# A helical minibinder against a bacterial transmembrane protein

The starting design was a 66-residue minibinder that laid two helices against its target, a bacterial transmembrane protein or possibly one domain of it.

Target sequence: MDTSLPPIAATAAEVLRFWFDESTPRQWFAKDDAFDTAIRTRFAALHAQAAQGELWHWRTDAPGRLAEVIVLDQFSRNLHRGAPAAFAQDGMALALAQEAVAQGLDAQLPPQRRAFLYMPYMHSESLRVQQESLRLFTALGAAESLDYAHQHEAIIARFHRYPHRNAALGRASTPEERDFLQQPGSAF

Starting binder: MSVKASYYYEIYEGLRFYRRWLLSQLRQVAESKKNDKELEKELEDELDEVNEEMEVAWRKYLEYAQ

Predicted structure:
Amino acid sequence: MDTSLPPIAATAAEVLRFWFDESTPRQWFAKDDAFDTAIRTRFAALHAQAAQGELWHWRTDAPGRLAEVIVLDQFSRNLHRGAPAAFAQDGMALALAQEAVAQGLDAQLPPQRRAFLYMPYMHSESLRVQQESLRLFTALGAAESLDYAHQHEAIIARFHRYPHRNAALGRASTPEERDFLQQPGSAF
Amino acid sequence: MSVKASYYYEIYEGLRFYRRWLLSQLRQVAESKKNDKELEKELEDELDEVNEEMEVAWRKYLEYAQ
């Protein structure tokens, strides 16, 4: 029986080139089926390896750490929209981002890229983590990202979870959450 | 909330963030000494499209949230 392992399906540099050089802000922030398909075609195998923790060799420098966080935090959402799997890697992405920040590696990234290292904090359903998200995005100095971080923190402060994830996660919404979800822009 | 409702909610939220980014870009153009009217027009046209897409996404969200 052959016990050799498949190689890592893509490099950190390939992920960063795709995300920052080949992709646009619209593709990052707005849903785009063609963009999601491109990610599936090119990176589904890599994402599966990332979800198993197989990318530890990327953790030696700031670009590699950022690339791993993007695969776990962002590609999970592109690959699994509307499903629990979209959120399944949030814990690992957050822990890796926290370790990078603790080591000062975030400071080595330009601000536009640094914001994506911090995204796992904003995606957390922990108020304590959301308060750290606000600190990091304040220091970053990008007004639009800070405003978005404030909106996320306000939801978690009020509900202690994201009500819009309830259906995807099989969680029953409370009456207050149902009322909230009827408002246009249920994010503050 | 159904899976389809959650899907359109996420579309709406992504468009809201992109819209905010567009408004930030328009502010930078208005404050710039370059007076780049071509870029301003492109950003305004994109903003109009995003506003329409947000309205559609919200309507579909409400449709499936019932």
């Amino acid at each position: 029986m052959d016990t050799s392992l498949p190689p890592i399906a893509a490099t950190a540099a390939e992920v960063l080139r795709f995300w920052f050089d080949e992709s646009t802000p619209r593709q990052w922030f707005a849903k785009d089926d063609a963009f999601d398909t491109a990610i599936r075609t090119r990176f589904a195998a890599l994402h599966a390896q990332a979800a198993q923790g197989e990318l530890w060799h990327w953790r030696t420098d700031a670009p590699g750490r950022l690339a791993e966080v993007i695969v776990l935090d962002q590609f999970s959402r592109n690959l699994h929209r509307g499903a629990p799997a979209a959120f399944a890697q949030d814990g690992m992405a957050l822990a890796l981002a926290q370790e990078a920040v603790a080591q000062g590696l975030d400071a080595q990234l330009p601000p536009q890229r640094r914001a994506f290292l911090y995204m796992p904090y904003m995606h957390s359903e922990s108020l304590r983590v959301q308060q750290e998200s606000l600190r990091l995005f304040t220091a970053l100095g990008a007004a639009e990202s800070l405003d978005y971080a404030h909106q996320h923190e306000a939801i978690i402060a009020r509900f202690h979870r994201y009500p819009h994830r309830n259906a995807a996660l099989g969680r029953a919404s409370t009456p207050e959450e149902r009322d909230f979800l009827q408002q246009p822009g249920s994010a503050f | 909330m159904s899976v389809k409702a959650s899907y359109y909610y996420e579309i709406y939220e992504g468009l809201r963030f992109y819209r905010r980014w567009l408004l930030s870009q328009l502010r930078q153009v208005a404050e710039s000494k370059k007076n780049d009217k071509e870029l301003e027009k492109e950003l305004e046209d994109e903003l109009d499209e995003v506003n329409e897409e947000m309205e559609v996404a919200w309507r579909k969200y409400l449709e499936y949230a019932q």

Every structure and binding outcome described here was computed, not measured.

The binder's first helix ran along the target, with Phe17, Tyr18 and Trp21 gathered around target Phe29, and Arg20 paired with target Asp147. From the second helix, Glu46 and Glu53 formed salt bridges with target Arg26, while Trp58 and Tyr61 covered the target's Leu181 to Pro184 stretch.

## The first helix and its flanks

The first candidate, Tyr12Phe/Phe17Met, was predicted to benefit binding and became the working design. Binder Phe12 stayed against target Pro184 and also reached Ala187, while Met17 took over the old ring's contacts with target Phe29 and Tyr148. Binder Tyr9 and Arg16 gained hydrogen bonds to the backbone of target Ala187 and Gly185, respectively. The helix may have settled closer to the target's tail, though neither change could be credited alone.

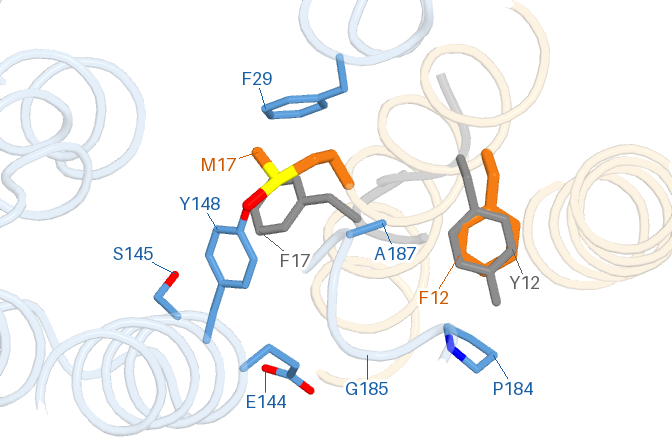
Tyr12Phe/Phe17Met near target Phe29, Tyr148, Pro184 and Ala187, with old side chains in gray, new ones in orange and target residues in blue. The close-ups each come from a single predicted structure, whose polar contacts are dashed; the text goes by what most predictions agree on, which may be fewer bonds.

Tyr7Gln/Tyr61Phe weakened predicted binding. Binder Tyr7 had leaned on target Lys31, whereas glutamine found no lasting partner. Phe61 touched target Leu181 but lacked the hydroxyl that had bonded to its backbone. Binder Tyr9 and Arg16 also lost backbone bonds to the tail, suggesting a wider loosening.

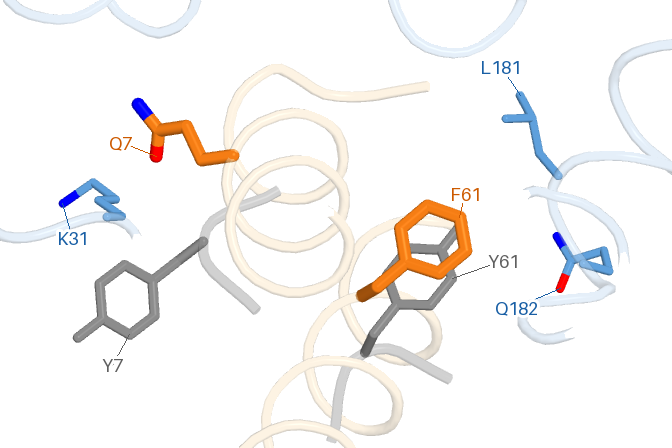
Tyr7Gln/Tyr61Phe with target Lys31, Leu181 and Gln182.

Against the working design, Glu13Asp/Arg27Glu lost on predicted binding. The shorter binder Asp13 traded contact with target Ala187 for a hydrogen bond to Tyr148. Position 27 gave up a glancing contact with target Ala143, and binder Ser24 left target Glu144. Replacing a positive charge with a negative one near that acidic residue may have contributed.

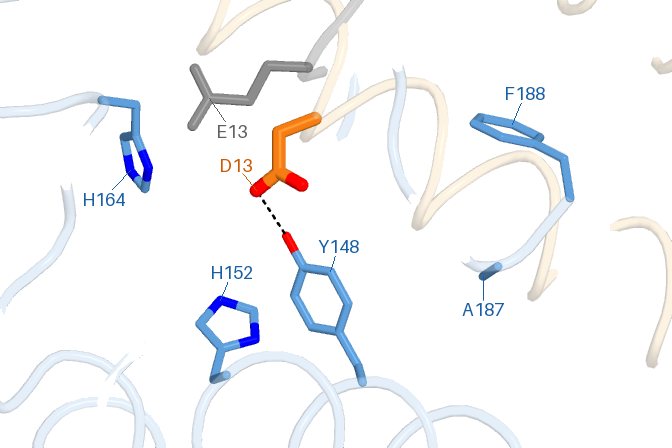
Glu13Asp with target Tyr148, His164, Ala187 and Phe188.

## Around target Arg26, Phe29 and Tyr148

In the model, Arg16Leu/Tyr18Trp left the interface about as strong as before, and it was not kept. Binder Leu16 lost arginine's bond to target Gly185, but lay against Ala187 and Phe188 and bonded to Tyr148 through its own backbone. Trp18 held target Pro25 and Arg26 without Phe29, and binder Glu46 lost its salt bridge. New nonpolar contact may have offset these losses.

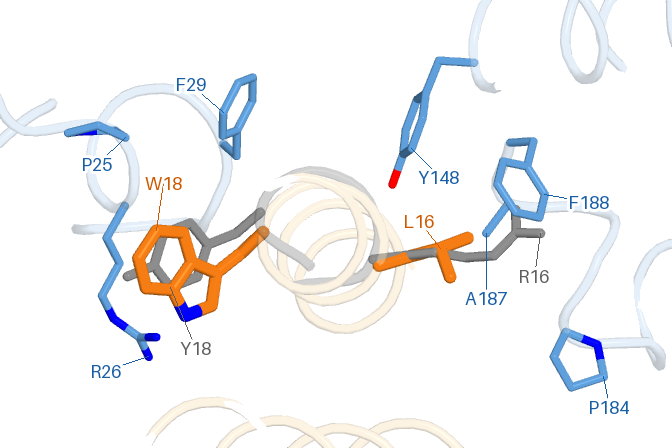
Arg16Leu/Tyr18Trp among target Pro25, Arg26, Phe29, Tyr148, Ala187 and Phe188.

The Arg20Val/Arg27Gln/Glu53Trp variant was expected to lose a great deal of affinity. It could not be placed reliably, so its contacts were unknown. Binder Arg20 had engaged target Asp147 and Gln151, Glu53 had paired with target Arg26, and Arg27 had only brushed target Ala143. Removing salt-bridge partners from both helices at once was a plausible cause.

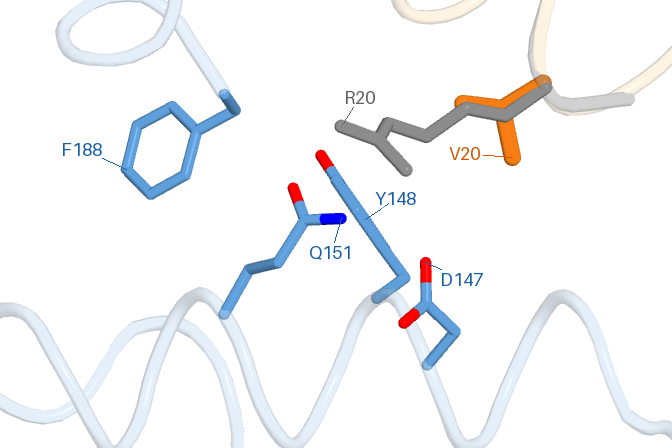
Arg20Val, laid onto the earlier design's pose, beside target Asp147, Tyr148 and Gln151.

When Tyr18His/Leu23Met/Val50Ser was set against the working design, its predicted binding was far inferior. Binder His18 retained target Arg26 but lost Pro25 and Phe29. Position 23 made no steady contact either way, and Ser50 dropped a faint one with Arg26. Binder Tyr9 also lost its hydrogen bonds to the tail. Since tryptophan had been tolerated at 18, a smaller, more polar ring may have covered this patch too poorly.

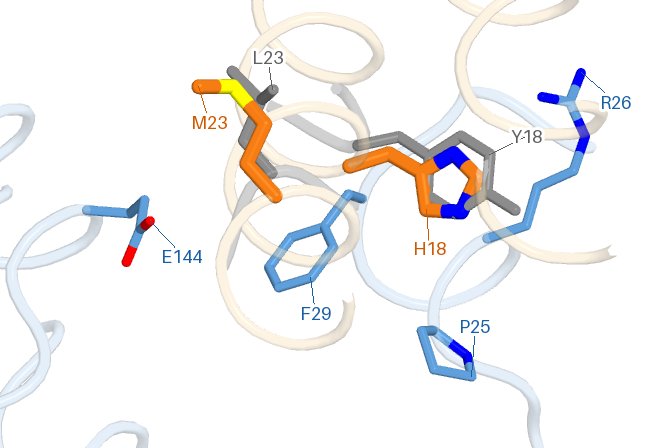
Tyr18His/Leu23Met with target Pro25, Arg26, Phe29 and Glu144.

Met17Ile/Trp58Ser was predicted to be detrimental to binding. Binder Ile17 kept methionine's partners, target Phe29 and Tyr148. The clearer loss was at 58, where tryptophan had spanned target Gln182, Gln183 and Pro184 and serine scarcely reached the proline. Binder Phe12 also slipped off target Ala187.

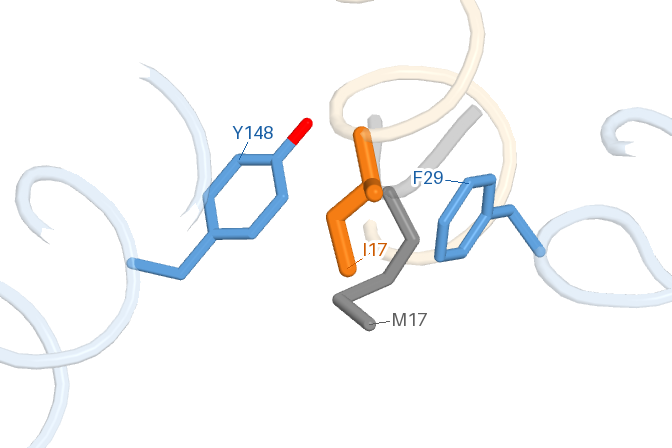
Met17Ile beside target Phe29 and Tyr148.

Arg27Gly/Glu46Leu reduced computed binding. Binder Leu46 could not replace glutamate's salt bridge to target Arg26, Gly27 made no steady contact, and Glu13 lost touch with target Ala187. Glycine may also have destabilized the first helix.

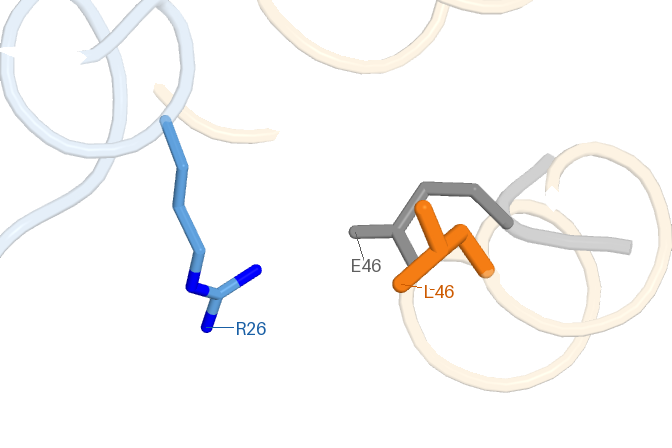
Glu46Leu with target Arg26.

Met17Leu/Glu46Gln was predicted to bind less well than the working design. Binder Leu17 still met target Phe29 and Tyr148, but neutral Gln46 let go of Arg26, and binder Arg16 lost its bond to target Gly185. The charge at 46 probably helped, although that bridge had vanished in the Arg16Leu/Tyr18Trp candidate without a net penalty. Leucine might also have fitted less well than flexible methionine.

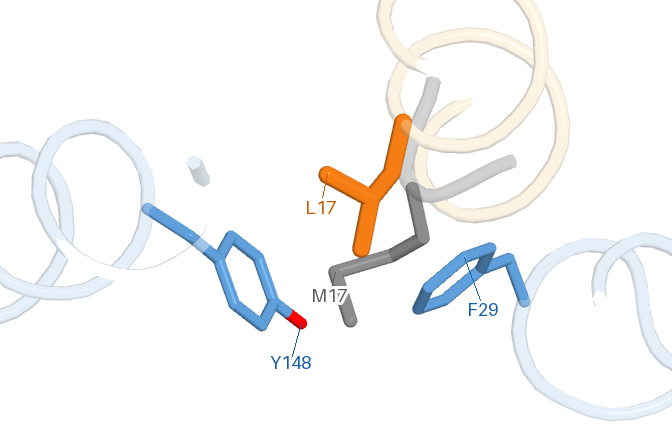
Met17Leu beside target Phe29 and Tyr148.

The model indicated that Tyr9Phe/Tyr18Asp/Glu53Ala greatly weakened the interface, and it gave no trustworthy placement. Binder Tyr9 had hydrogen-bonded to target Ser186 and Ala187, Tyr18 had covered target Pro25, Arg26 and Phe29, and Glu53 had paired with Arg26. A hydroxyl, a ring and a salt-bridge partner went together, so their costs could not be separated.

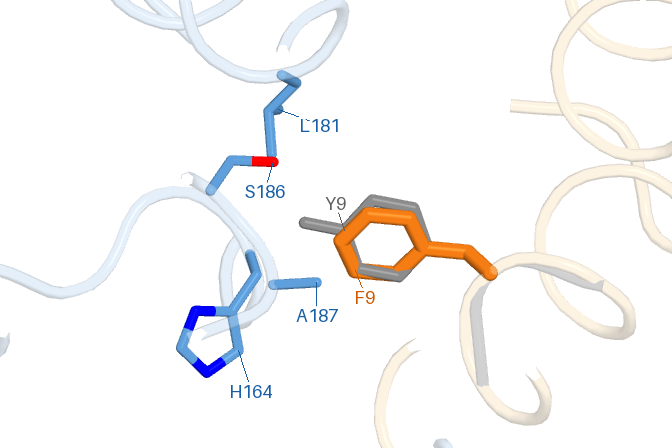
Tyr9Phe, laid onto the earlier design's pose, with target His164, Leu181, Ser186 and Ala187.

The Arg20Glu/Leu23Met variant was expected to keep roughly the same affinity and was not adopted. Binder Glu20 lost the salt bridge to target Asp147, yet still bonded to Gln151 and lay against Tyr148. Met23 stayed out of the interface. Tolerance of this charge reversal suggested that a long polar side chain at 20 could serve without being positive.

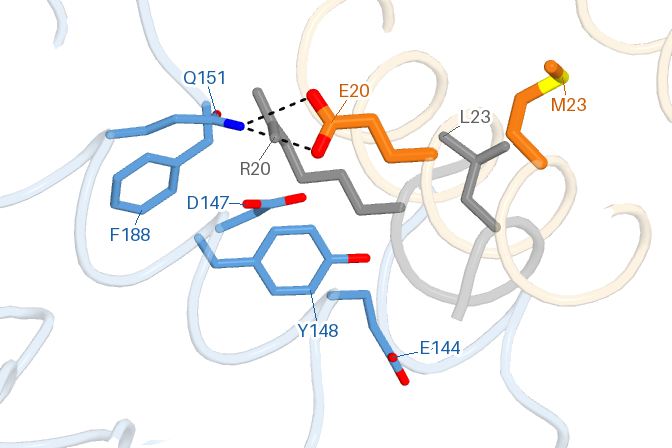
Arg20Glu/Leu23Met with target Glu144, Asp147, Tyr148 and Gln151.

## The target's tail and the helix before it

Compared with the working design, Ile11Glu/Ala65Phe showed superior predicted binding and was carried forward. Binder Ala65, in the terminal loop, had made no steady contact, but phenylalanine reached target Arg178, Leu181 and Gln182. Glu11, like isoleucine, only grazed target Lys31, though neighboring binder Glu10 gained a salt bridge to it. Both the added ring surface and that charge pair could have helped.

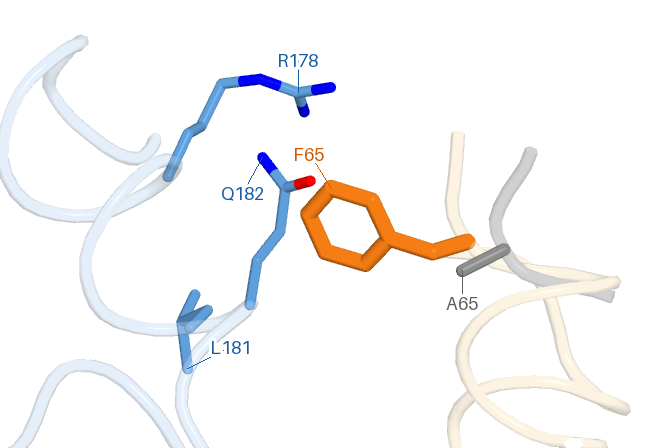
Ala65Phe with target Arg178, Leu181 and Gln182.

Ser6Ala/Glu13Gln/Arg27Gln was predicted to favor binding and became the working design. Binder Gln13 kept glutamate's contacts with target Ala187 and Phe188 and added hydrogen bonds to His164 and the Phe188 backbone. An amide can donate such bonds where a carboxylate cannot. The gain came although Ala6 lost a slight contact with target Ala167 and Gln27 gave up a salt bridge that arginine had by then formed with target Glu144.

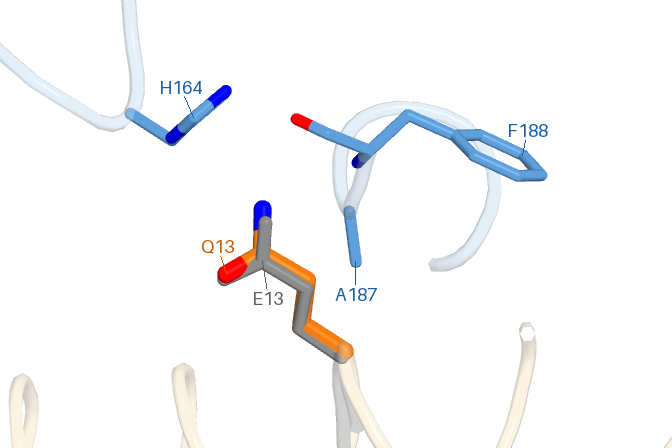
Glu13Gln with target His164, Ala187 and Phe188.

Tyr7Leu/Gln13Glu had little effect on predicted binding and was set aside. Binder Leu7 moved from target Lys31 to Arg81, Glu13 held no steady contact, and Tyr9 lost its backbone bonds to the tail. Binder Glu11 and Leu15 meanwhile settled against target Lys31 and Ala30, respectively. These may have compensated, but the tie cautioned against crediting Gln13 alone for the preceding gain.

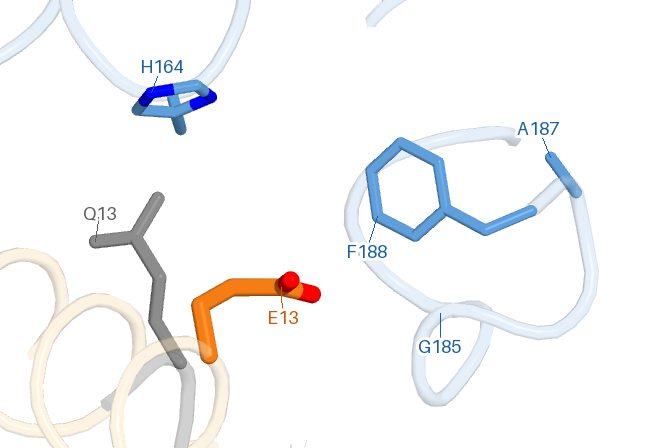
Gln13Glu with target His164, Gly185, Ala187 and Phe188.

Phe12Tyr/Gln13Asp/Glu49Lys roughly tied on predicted binding, leaving the working design unchanged. Binder Tyr12 matched phenylalanine's contacts with target Pro184 and Ala187, and position 49 remained off the interface. Asp13 kept Ala187 but lost glutamine's hydrogen bonds. The contacts did not explain why this cost so little.

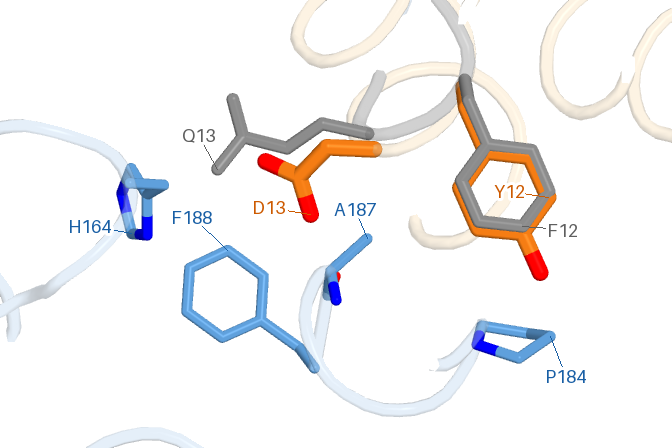
Phe12Tyr/Gln13Asp with target His164, Pro184, Ala187 and Phe188.

In the model, Tyr61Ile/Phe65Tyr sharply weakened the interface. Binder Ile61 lost both the side-chain contact and the backbone bond to target Leu181, while Tyr65 kept Leu181 and Gln182 but lost Arg178. Binder Tyr9 and Gln13 also shed bonds to the tail's backbone. As with Tyr61Phe, this suggested that the tyrosine helped hold that whole region, though it was never changed alone.

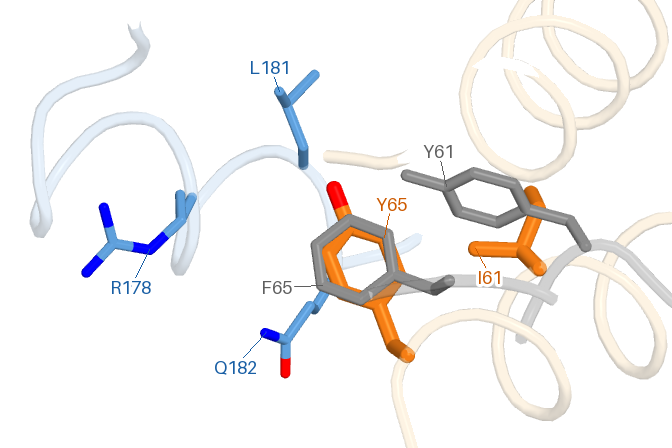
Tyr61Ile/Phe65Tyr with target Arg178, Leu181 and Gln182.

## The assembled interface

The best design carried Ser6Ala/Ile11Glu/Tyr12Phe/Glu13Gln/Phe17Met/Arg27Gln/Ala65Phe. Its interface was modelled with confidence, and it was predicted to bind far better than the start.

Final binder: MSVKAAYYYEEFQGLRMYRRWLLSQLQQVAESKKNDKELEKELEDELDEVNEEMEVAWRKYLEYFQ

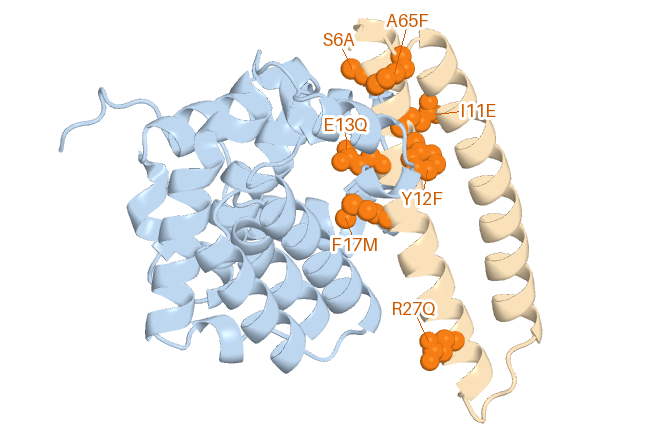
The whole final complex, with the target in pale blue, the binder in pale orange and side chains that differ from the start as orange spheres.

## What this target wants from a binder

The predictions favored broad aromatic cover of target Arg178 to Pro184, supplied by binder Trp58, Tyr61 and Phe65, with Tyr61 also bonding to the Leu181 backbone. Along the target's tail, they favored Tyr9 for hydrogen bonding and either phenylalanine or tyrosine at binder position 12. Gln13 made the richest contacts at its position, although acidic residues were tolerated alongside other changes.

Around target Pro25, Phe29 and Tyr148, the preferred binder had methionine at 17, a large aromatic at 18 and Trp21, which was never varied. Target Arg26 was best met by binder Glu46 and Glu53, while binder position 20 accepted a long polar residue of either charge.

Because changes always came in groups, each preference remained an inference. The predictions argued against shrinking the binder's rings at 18, 58 or 61, removing the hydroxyl at 9 or 61, neutralizing the acids facing target Arg26, and placing glycine or an acid at 27.